The target is a response regulator receiver protein from Nostocales: MRIGQHTLIEDFFLQISNTNRDVMPADLPLARLRILVVDDDEDSRFYVTTVLEADGAVVTAVSSAAAALEMLTRFKPDALICDIAMPDEDGYSLIRQVRSLKANEGGRIPAVALTAYADSDDRLCALQAGFQNHIAKPVEPDELVEIIAKLVAFSHN

The starting antibody Fv, with its heavy chain (HC) and light chain (LC) each numbered sequentially, is: VH: EVQLVQSGAEVKKPGSSVKVSCKASGGTFRLYFISWVRQAPGQGLEWMGGILLLRGITNYAQKFQGRVTITADESTSTAYMELSSLRSEDTAVYYCARRVHYNGDGGSWGQGTLVTVSS VL: NFMLTQPHSVSESPGKTVTISCTRSSGSIGSLHVYWYQQRPGSAPTTVIYRDSNRPSGVPDRFSGSIDSSSNSASLTISGLKTEDEADYYCQSSESIISPQVFGGGTKLTVL

Predicted complex (target, then binder):
């Protein structure tokens, strides 16, 4: 966490808040980003999709790890947001499979875990499995948008 | 399945205002982007504006800026569109519509509310 | 801002296939999600395609949607045409869910 410092993304959010005005679509924090959302819960999938699209993203949302793997090549996302608690294959299983792929198959895409728990064990498990960040549910819209925007902007593939 | 039920038809005089309601049933209302779309007799669909409570966003088509006010009440799951300074050209059917992006539900349209503006 | 352009009318015989185009005036159609609505006379519109190519429950699989990057257009294809398919069809999209929602001018489908 960067204490007492502003990033370009934080300055962008401050600018939007202070102007309280016409934000052009090209100026939205997630403008034209392609984001893959993976969550088996219909309401959560809708919620996350709505937040991301409201801030400029093009979203594909799927309900399973198998569908997510298929979409990596078809949709070619810039980022992955994945719920951990899913039936059959959980988010840890999914991200391990993603990280075993070659870079041109999406193996290095920035990825964020969504979790019901915010304790240190959950954070460590997400990082060790191959996620770059995690967000505790219920997801705060500005937090989600800021994390995604930072991860994609800071991408080091 | 989310259903949208609108208030009944209205006959208005020029210069007055009309407020049309749109009640949603099912789902989580604050996540809905509710659009207001009108259709004059024999014409196409014309977007007026919309509201998304989750982000506190209200957006208006430039043509209606200053005459239209869109609001919503989460506790009753109801959206409202108020159009002021009515003219005969505002005679149209007014629809509310909702989109859903991922669950096999292509969204829904209200049944429409006919607003007739005549002296 | 952009416009969506549709043919004013199309016609075709029962049992045949028709395609209705929806061309984006500026910017790439592939950066949007496109919706298609059917409106029969005297009725509210109903969704037949959402997010480019998905059918809502209850919409027959003879309705399909596609995106063509080379012509910068979306298409609604109706195969096995039936007389009940005679309606006005509108495409719609936007740069984001909170941006101005853009409707095409509508296409009148006649089934002869």
């Amino acid at each position: 966490m960067r204490i007492g410092q502003h990033t370009l993304i934080e300055d962008f959010f401050l600018q939007i808040s202070n102007t309280n005005r016409d934000v052009m679509p090209a100026d939205l924090p997630l403008a034209r980003l392609r984001i893959l959302v993976v969550d088996d819960d219909e309401d959560s999938r809708f919620y996350v999709t709505t937040v991301l699209e409201a801030d400029g993203a093009v979203v594909t949302a799927v309900s399973s790890a198998a569908a997510a793997l298929e979409m990596l090549t078809r949709f070619k996302p810039d980022a992955l947001i994945c719920d951990i608690a899913m039936p059959d294959e959980d988010g840890y299983s999914l991200i391990r499979q993603v990280r075993s792929l070659k870079a041109n198959e999406g193996g290095r895409i920035p990825a964020v875990a969504l979790t019901a728990y915010a304790d240190s064990d959950d954070r460590l498990c997400a990082l060790q499995a191959g996620f770059q960040n995690h967000i505790a549910k219920p997801v705060e819209p500005d937090e989600l948008v800021e994390i995604i925007a930072k991860l994609v902007a800071f991408s080091h593939n | 399945e989310v259903q949208l039920v609108q208030s009944g038809a209205e006959v208005k005089k020029p210069g007055s205002s009309v407020k049309v309601s749109c009640k949603a049933s099912g789902g989580t209302f604050r996540l809905y982007f509710i659009s207001w779309v009108r259709q004059a007799p024999g014409q196409g669909l014309e977007w007026m504006g919309g509201i998304l409570l989750l982000r506190g966003i209200t957006n208006y088509a430039q043509k209606f800026q200053g005459r239209v006010t869109i609001t919503a009440d989460e506790s009753t799951s109801t959206a409202y569109m108020e159009l002021s300074s009515l003219r005969s050209e505002d005679t149209a059917v007014y629809y509310c519509a909702r989109r859903v992006h991922y669950n096999g539900d292509g969204g829904s349209w209200g049944q429409g509310t006919l607003v007739t503006v005549s002296s | 801002n952009f416009m969506l352009t549709q043919p004013h009318s199309v016609s075709e015989s029962p049992g045949k296939t028709v395609t209705i185009s929806c061309t984006r005036s500026s910017g790439s159609i592939g950066s949007l999600h496109v919706y298609w609505y059917q409106q029969r006379p005297g009725s509210a519109p109903t969704t037949v395609i959402y997010r480019d190519s998905n059918r809502p429950s209850g919409v027959p699989d003879r309705f399909s949607g596609s995106i063509d990057s080379s012509s910068n257009s979306a298409s609604l294809t109706i195969s096995g045409l039936k007389t009940e398919d005679e309606a006005d069809y509108y495409c719609q999209s936007s740069e984001s869910i909170i941006s101005p929602q853009v409707f095409g001018g509508g296409t009148k489908l006649t089934v002869l």

Every structure and effect on binding described here is a computed estimate, not a measurement.

The first round makes HC R55P, and the predicted interface is far less stable. HC Arg55 forms salt bridges with target Asp55 and Asp142 and rests against target Pro141. Proline removes the charge and constrains the backbone, which may explain why the variant cannot be placed reliably. The starting design remains the parent, the best design so far.

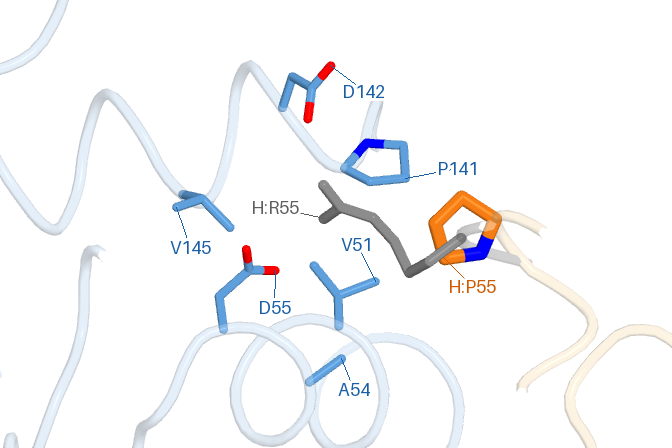
HC R55P is laid onto the parent's pose near target Asp55 and Asp142, with the old side chain gray, the new one orange and target residues blue. In every panel, a dashed line is a polar contact in that particular model; a bond that most other predictions lack is treated as absent in the text.

The next round evaluates LC L32F, and the result is a tighter predicted binder than the parent. The leucine has no steady contact, whereas phenylalanine grazes target Val58 and the pose shifts. So light a touch hardly explains the gain alone, and the repositioning may contribute. This variant becomes the parent.

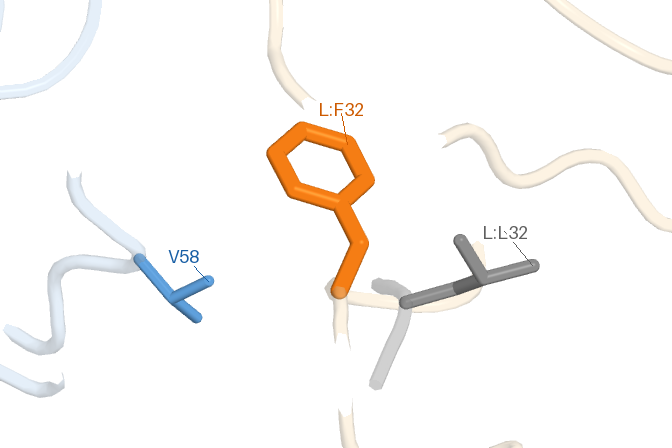
LC L32F is shown beside target Val58.

Predicted binding after HC H101W is far worse than the parent's. HC His101 lies against target Phe46, but with tryptophan no convincing bound arrangement emerges. The larger ring system may not fit here, and histidine stays.

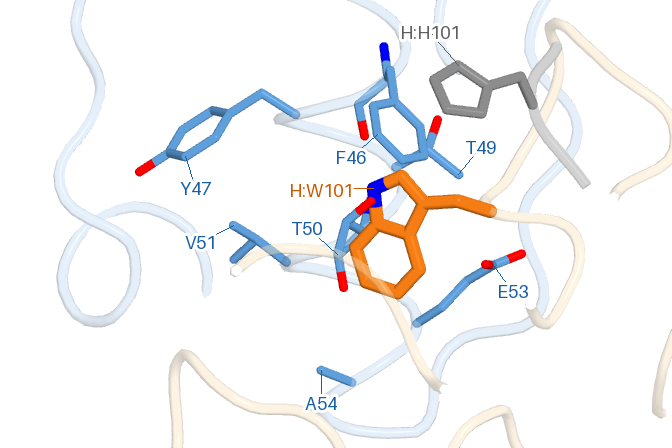
HC H101W is overlaid on the parent's pose near target Phe46, Thr50 and Glu53.

Versus the parent, the HC R99G variant is predicted to be about an equally good binder. The pose shifts, but neither arginine nor glycine touches the target consistently, suggesting that this charge contributes little. The parent is kept.

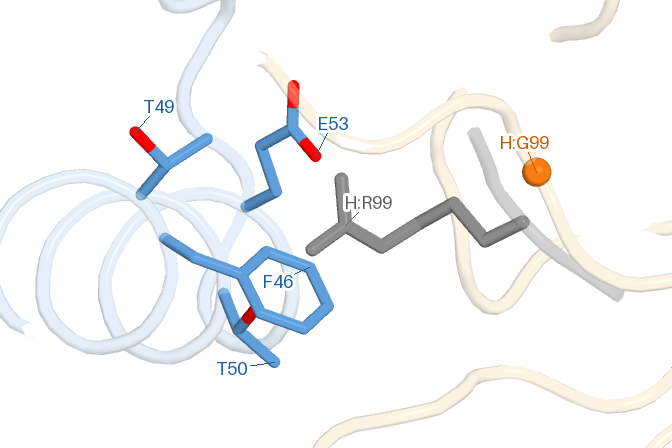
HC R99G appears with target Phe46, Thr49, Thr50 and Glu53.

All told, the HC Y102G variant is expected to bind more strongly. HC Tyr102, which met target Glu42 in the starting design, has no steady contact in the parent, and glycine makes none either. As the pose shifts, HC Leu52 gains contact with target Ala54 while LC Ile98 loses it. Removing an idle ring perhaps lets the binder settle better, and the replacement is carried forward.

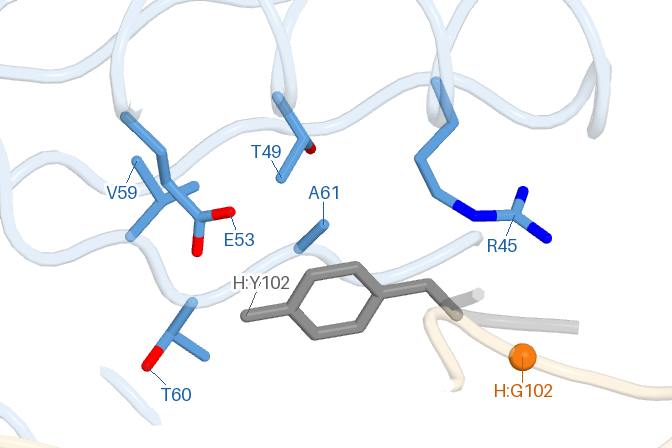
HC Y102G is shown near target Arg45, Thr49 and Ala61.

If you make HC L31I/LC S31N, predicted binding goes down. HC Ile31 keeps target Phe46 and Tyr47 but loses Thr50, while LC Asn31 adds only a faint touch on target Arg34 to that on Val58. HC Leu52 also leaves target Ala54, and HC Leu54 leaves target Thr50 and Val51. Isoleucine's branch near the backbone may suit this target helix poorly, but the replacements are not separated. Neither is kept.

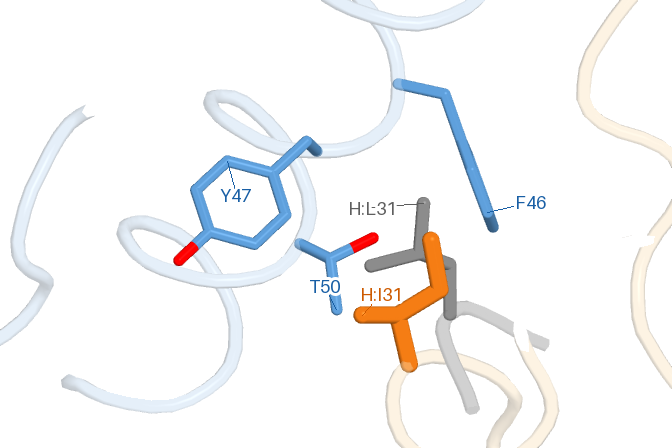
HC L31I is drawn with target Phe46, Tyr47 and Thr50.

After LC H33S, the modelled interface is far less stable. LC His33 sits against target Val58 and hydrogen-bonds to the backbone of target Val59. Serine is probably too short to do both jobs on this strand, and the variant has no dependable pose. The parent stands.

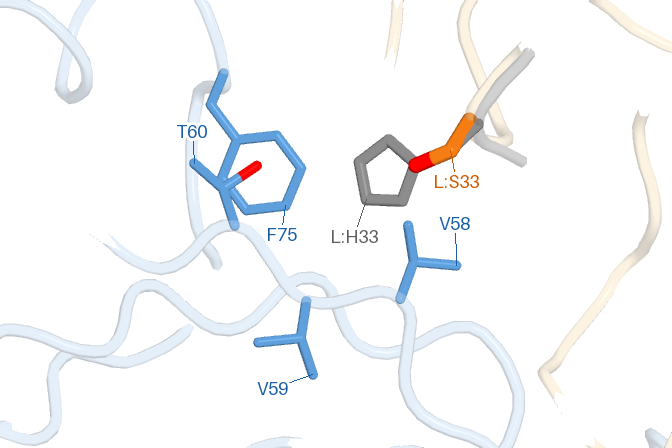
LC H33S is laid onto the parent's pose beside target Val58 and Val59.

With HC H101G/LC P100K under evaluation, the binder is predicted to be about as tight as the parent. Glycine only brushes target Phe46, where histidine made fuller contact, and LC position 100 has no steady contact either way. HC Ile57 gains target Phe13 while HC Leu54 loses target Thr50. These changes may offset one another, and the pair is not adopted.

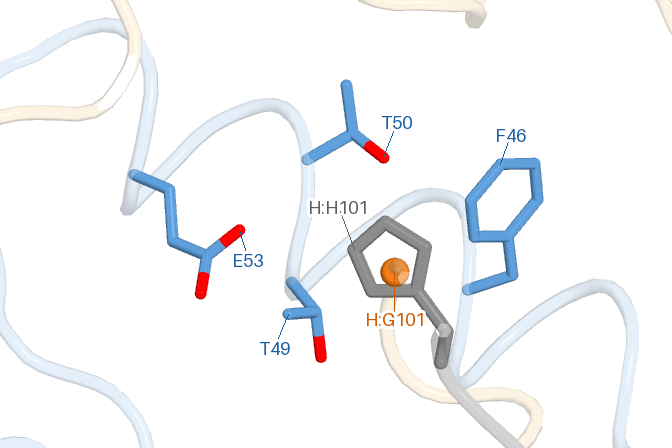
HC H101G appears near target Phe46, Thr49 and Glu53.

Computed binding after LC S96Y is roughly on par with the parent's. Serine just reaches target Pro25, whereas tyrosine spreads over target Pro25, Leu28, Ala31, Arg32 and Gly56. However, the LC Gly30 backbone loses its hydrogen bond to target Arg34, which may cancel the benefit of the extra packing. Serine stays.

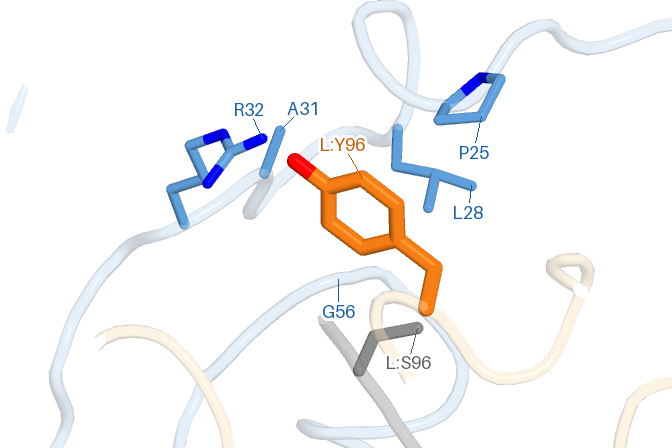
LC S96Y is shown among target Pro25, Leu28, Ala31, Arg32 and Gly56.

Against the parent, HC L31N/HC H101L is predicted to be much the weaker binder. In the parent, both positions meet target Phe46, and HC Leu31 also covers target Tyr47 and Thr50. The variant cannot be placed with confidence. A polar amide may suit this largely aromatic patch badly, though either replacement could be responsible. Both are dropped.

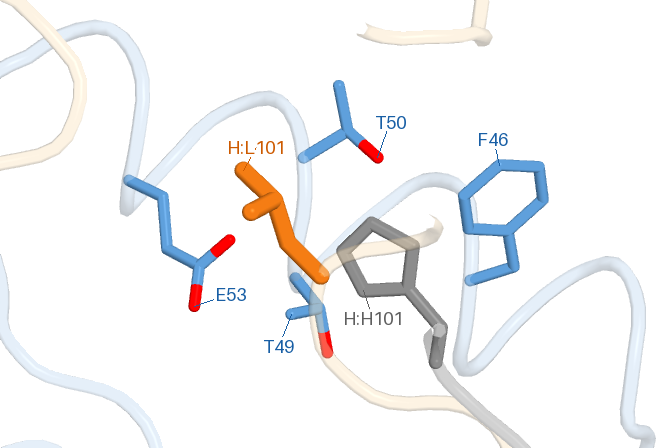
HC H101L is overlaid on the parent's pose near target Phe46 and Thr50.

Overall, the HC R30L/LC G30W variant is modelled to bind more weakly. HC position 30 makes no steady contact before or after. LC Trp30 keeps the backbone hydrogen bond to target Arg34 and adds packing against target Arg34, Arg74 and Phe75, but HC Arg55 loses its salt bridge to target Asp142. That loss may outweigh the new contacts, whichever replacement causes it. The parent is unchanged.

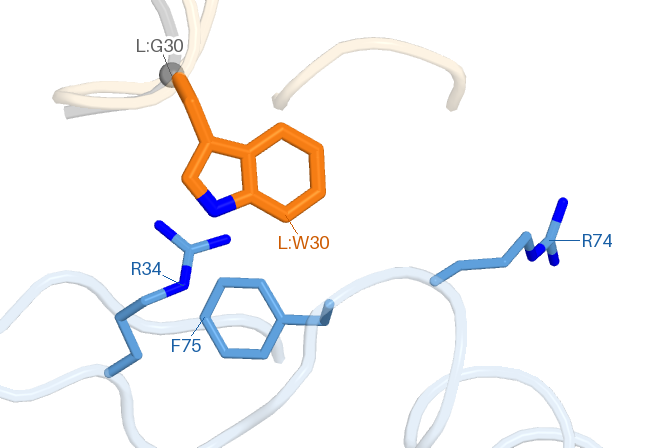
LC G30W is drawn with target Arg34, Arg74 and Phe75.

Make HC R55S, and expected binding falls sharply. The parent's arginine touches target Ala54 and pairs with target Asp55 and Asp142, whereas the serine variant finds no reliable pose. Serine lacks proline's backbone constraint yet fares similarly, pointing to lost charge and reach as the shared cause. Arginine is retained.

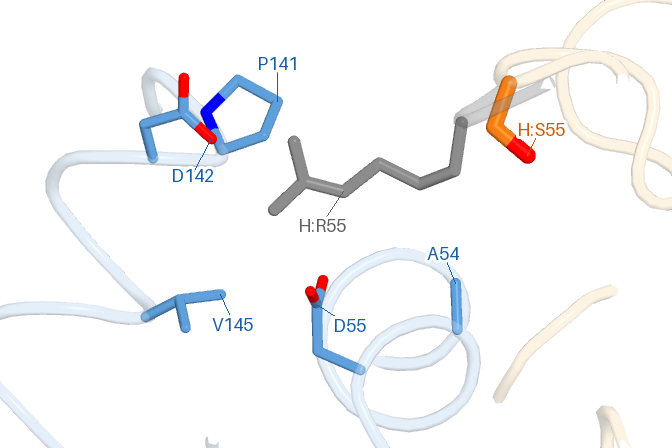
HC R55S is laid onto the parent's pose near target Ala54, Asp55 and Asp142.

The interface after HC L31Y is predicted to be less stable. Tyrosine keeps leucine's contacts with target Tyr47 and Thr50 but gives up Phe46. The pose shifts, with HC Tyr32 also leaving target Phe46 and HC Leu54 leaving target Thr50. Leucine's shape seems to matter more than added surface, and it stays.

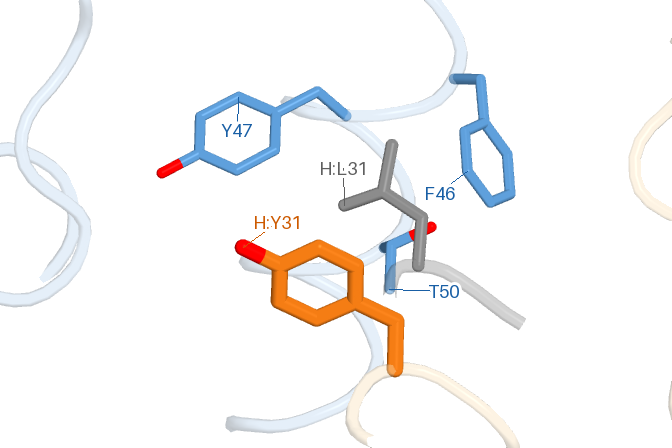
HC L31Y appears with target Phe46, Tyr47 and Thr50.

The next round evaluates HC L54N, giving a far looser predicted binder. HC Leu54 lies on target Thr50 and Val51, while the asparagine variant has no well-defined placement. The two side chains are similar in size, so the likely problem is putting a polar group against the target's methyl groups. The parent holds.

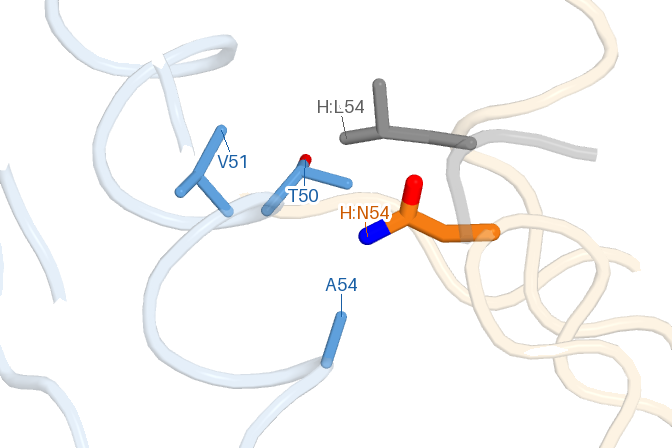
HC L54N is overlaid on the parent's pose beside target Thr50, Val51 and Ala54.

Modelled binding after LC F32Y/LC I98L is about level with the parent's. Either aromatic ring rests on target Val58, and LC Leu98 keeps isoleucine's contact with target Leu28 while losing Val23. These conservative replacements appear tolerated together, but are not carried forward.

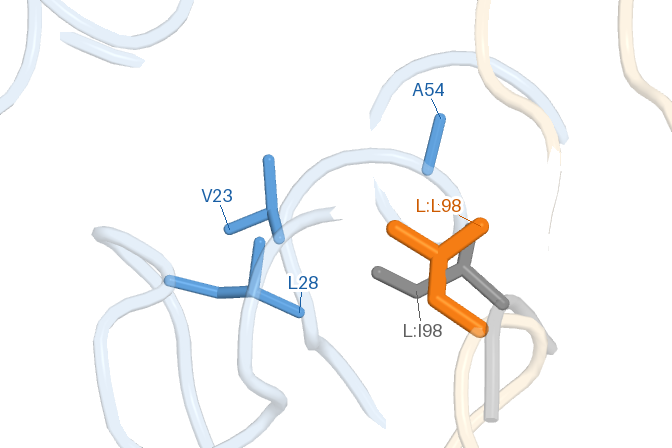
LC I98L is shown with target Val23, Leu28 and Ala54.

Versus the parent, HC L52I/HC G102L is predicted to be the stronger binder. Where glycine made no steady contact, HC Leu102 nestles among target Arg45, Phe46, Thr49 and Ala61. HC Ile52 keeps target Ala54 but loses Thr50, and HC Phe33 now meets target Thr50, Glu53 and Ala54. Meanwhile, HC Tyr32 leaves target Phe46 and HC Leu54 leaves target Thr50. Leucine plausibly fills a space that the earlier tyrosine did not, though neither replacement can be credited alone. Both are kept.

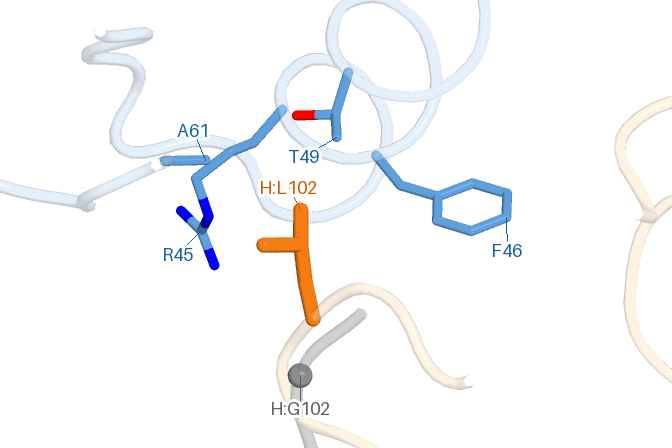
HC G102L is drawn among target Arg45, Phe46, Thr49 and Ala61.

On the whole, the HC H101Y variant is expected to bind far more weakly. In this parent, HC His101 contacts target Phe46 and hydrogen-bonds to target Glu53. Tyrosine merely skims target Tyr47, the pose shifts, and HC Leu102 loses target Arg45 and Ala61. As with tryptophan, a larger ring seems hard to accommodate, and histidine remains.

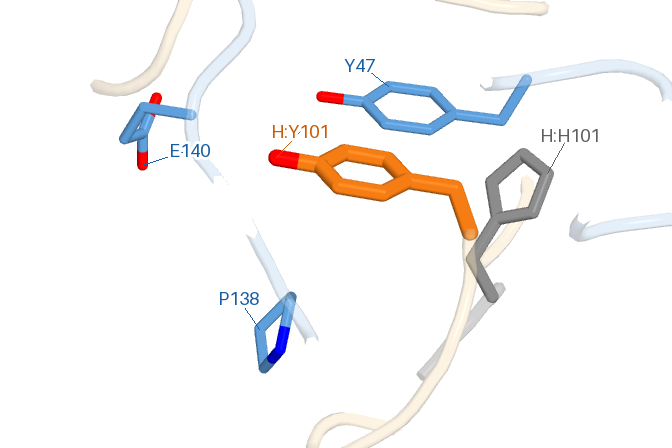
HC H101Y is shown with the parent laid onto the new pose, near target Tyr47, Pro138 and Glu140.

The best design overall carries HC L52I/HC Y102L/LC L32F. It is predicted to bind far better than the start, with moderate confidence in its modelled interface.

Its sequence is: VH: EVQLVQSGAEVKKPGSSVKVSCKASGGTFRLYFISWVRQAPGQGLEWMGGIILLRGITNYAQKFQGRVTITADESTSTAYMELSSLRSEDTAVYYCARRVHLNGDGGSWGQGTLVTVSS VL: NFMLTQPHSVSESPGKTVTISCTRSSGSIGSFHVYWYQQRPGSAPTTVIYRDSNRPSGVPDRFSGSIDSSSNSASLTISGLKTEDEADYYCQSSESIISPQVFGGGTKLTVL

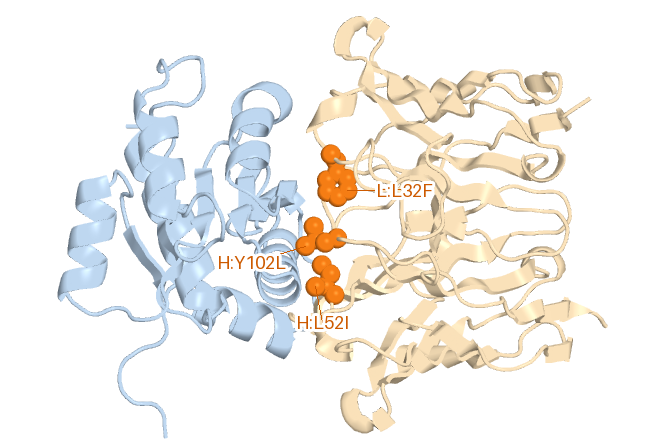
The final complex has the target in pale blue, the binder in pale orange and side chains that differ from the start as orange spheres.

The predictions favor a binder that covers the target helix from Arg45 to Ala54 with well-fitting hydrophobic side chains: HC Leu31, Phe33, Ile52, Leu54 and Leu102. They also favor a long, positive side chain, HC Arg55, facing target Asp55 and Asp142. On the target strand bearing Val58 and Val59, they prefer an aromatic ring at LC position 32 and the combined packing and hydrogen bonding of LC His33. LC Arg51 pairs with target Glu53 and bonds to the same strand, although no replacement tests it.

They disfavor short, uncharged residues at HC position 55, a polar amide at HC position 54, serine at LC position 33, tyrosine at HC position 31 and rings larger than histidine at HC position 101. Variants with extra aromatic packing at LC position 30 or 96 lose a salt bridge or hydrogen bond elsewhere and show no predicted gain, so new contacts look most promising when the existing polar ones survive.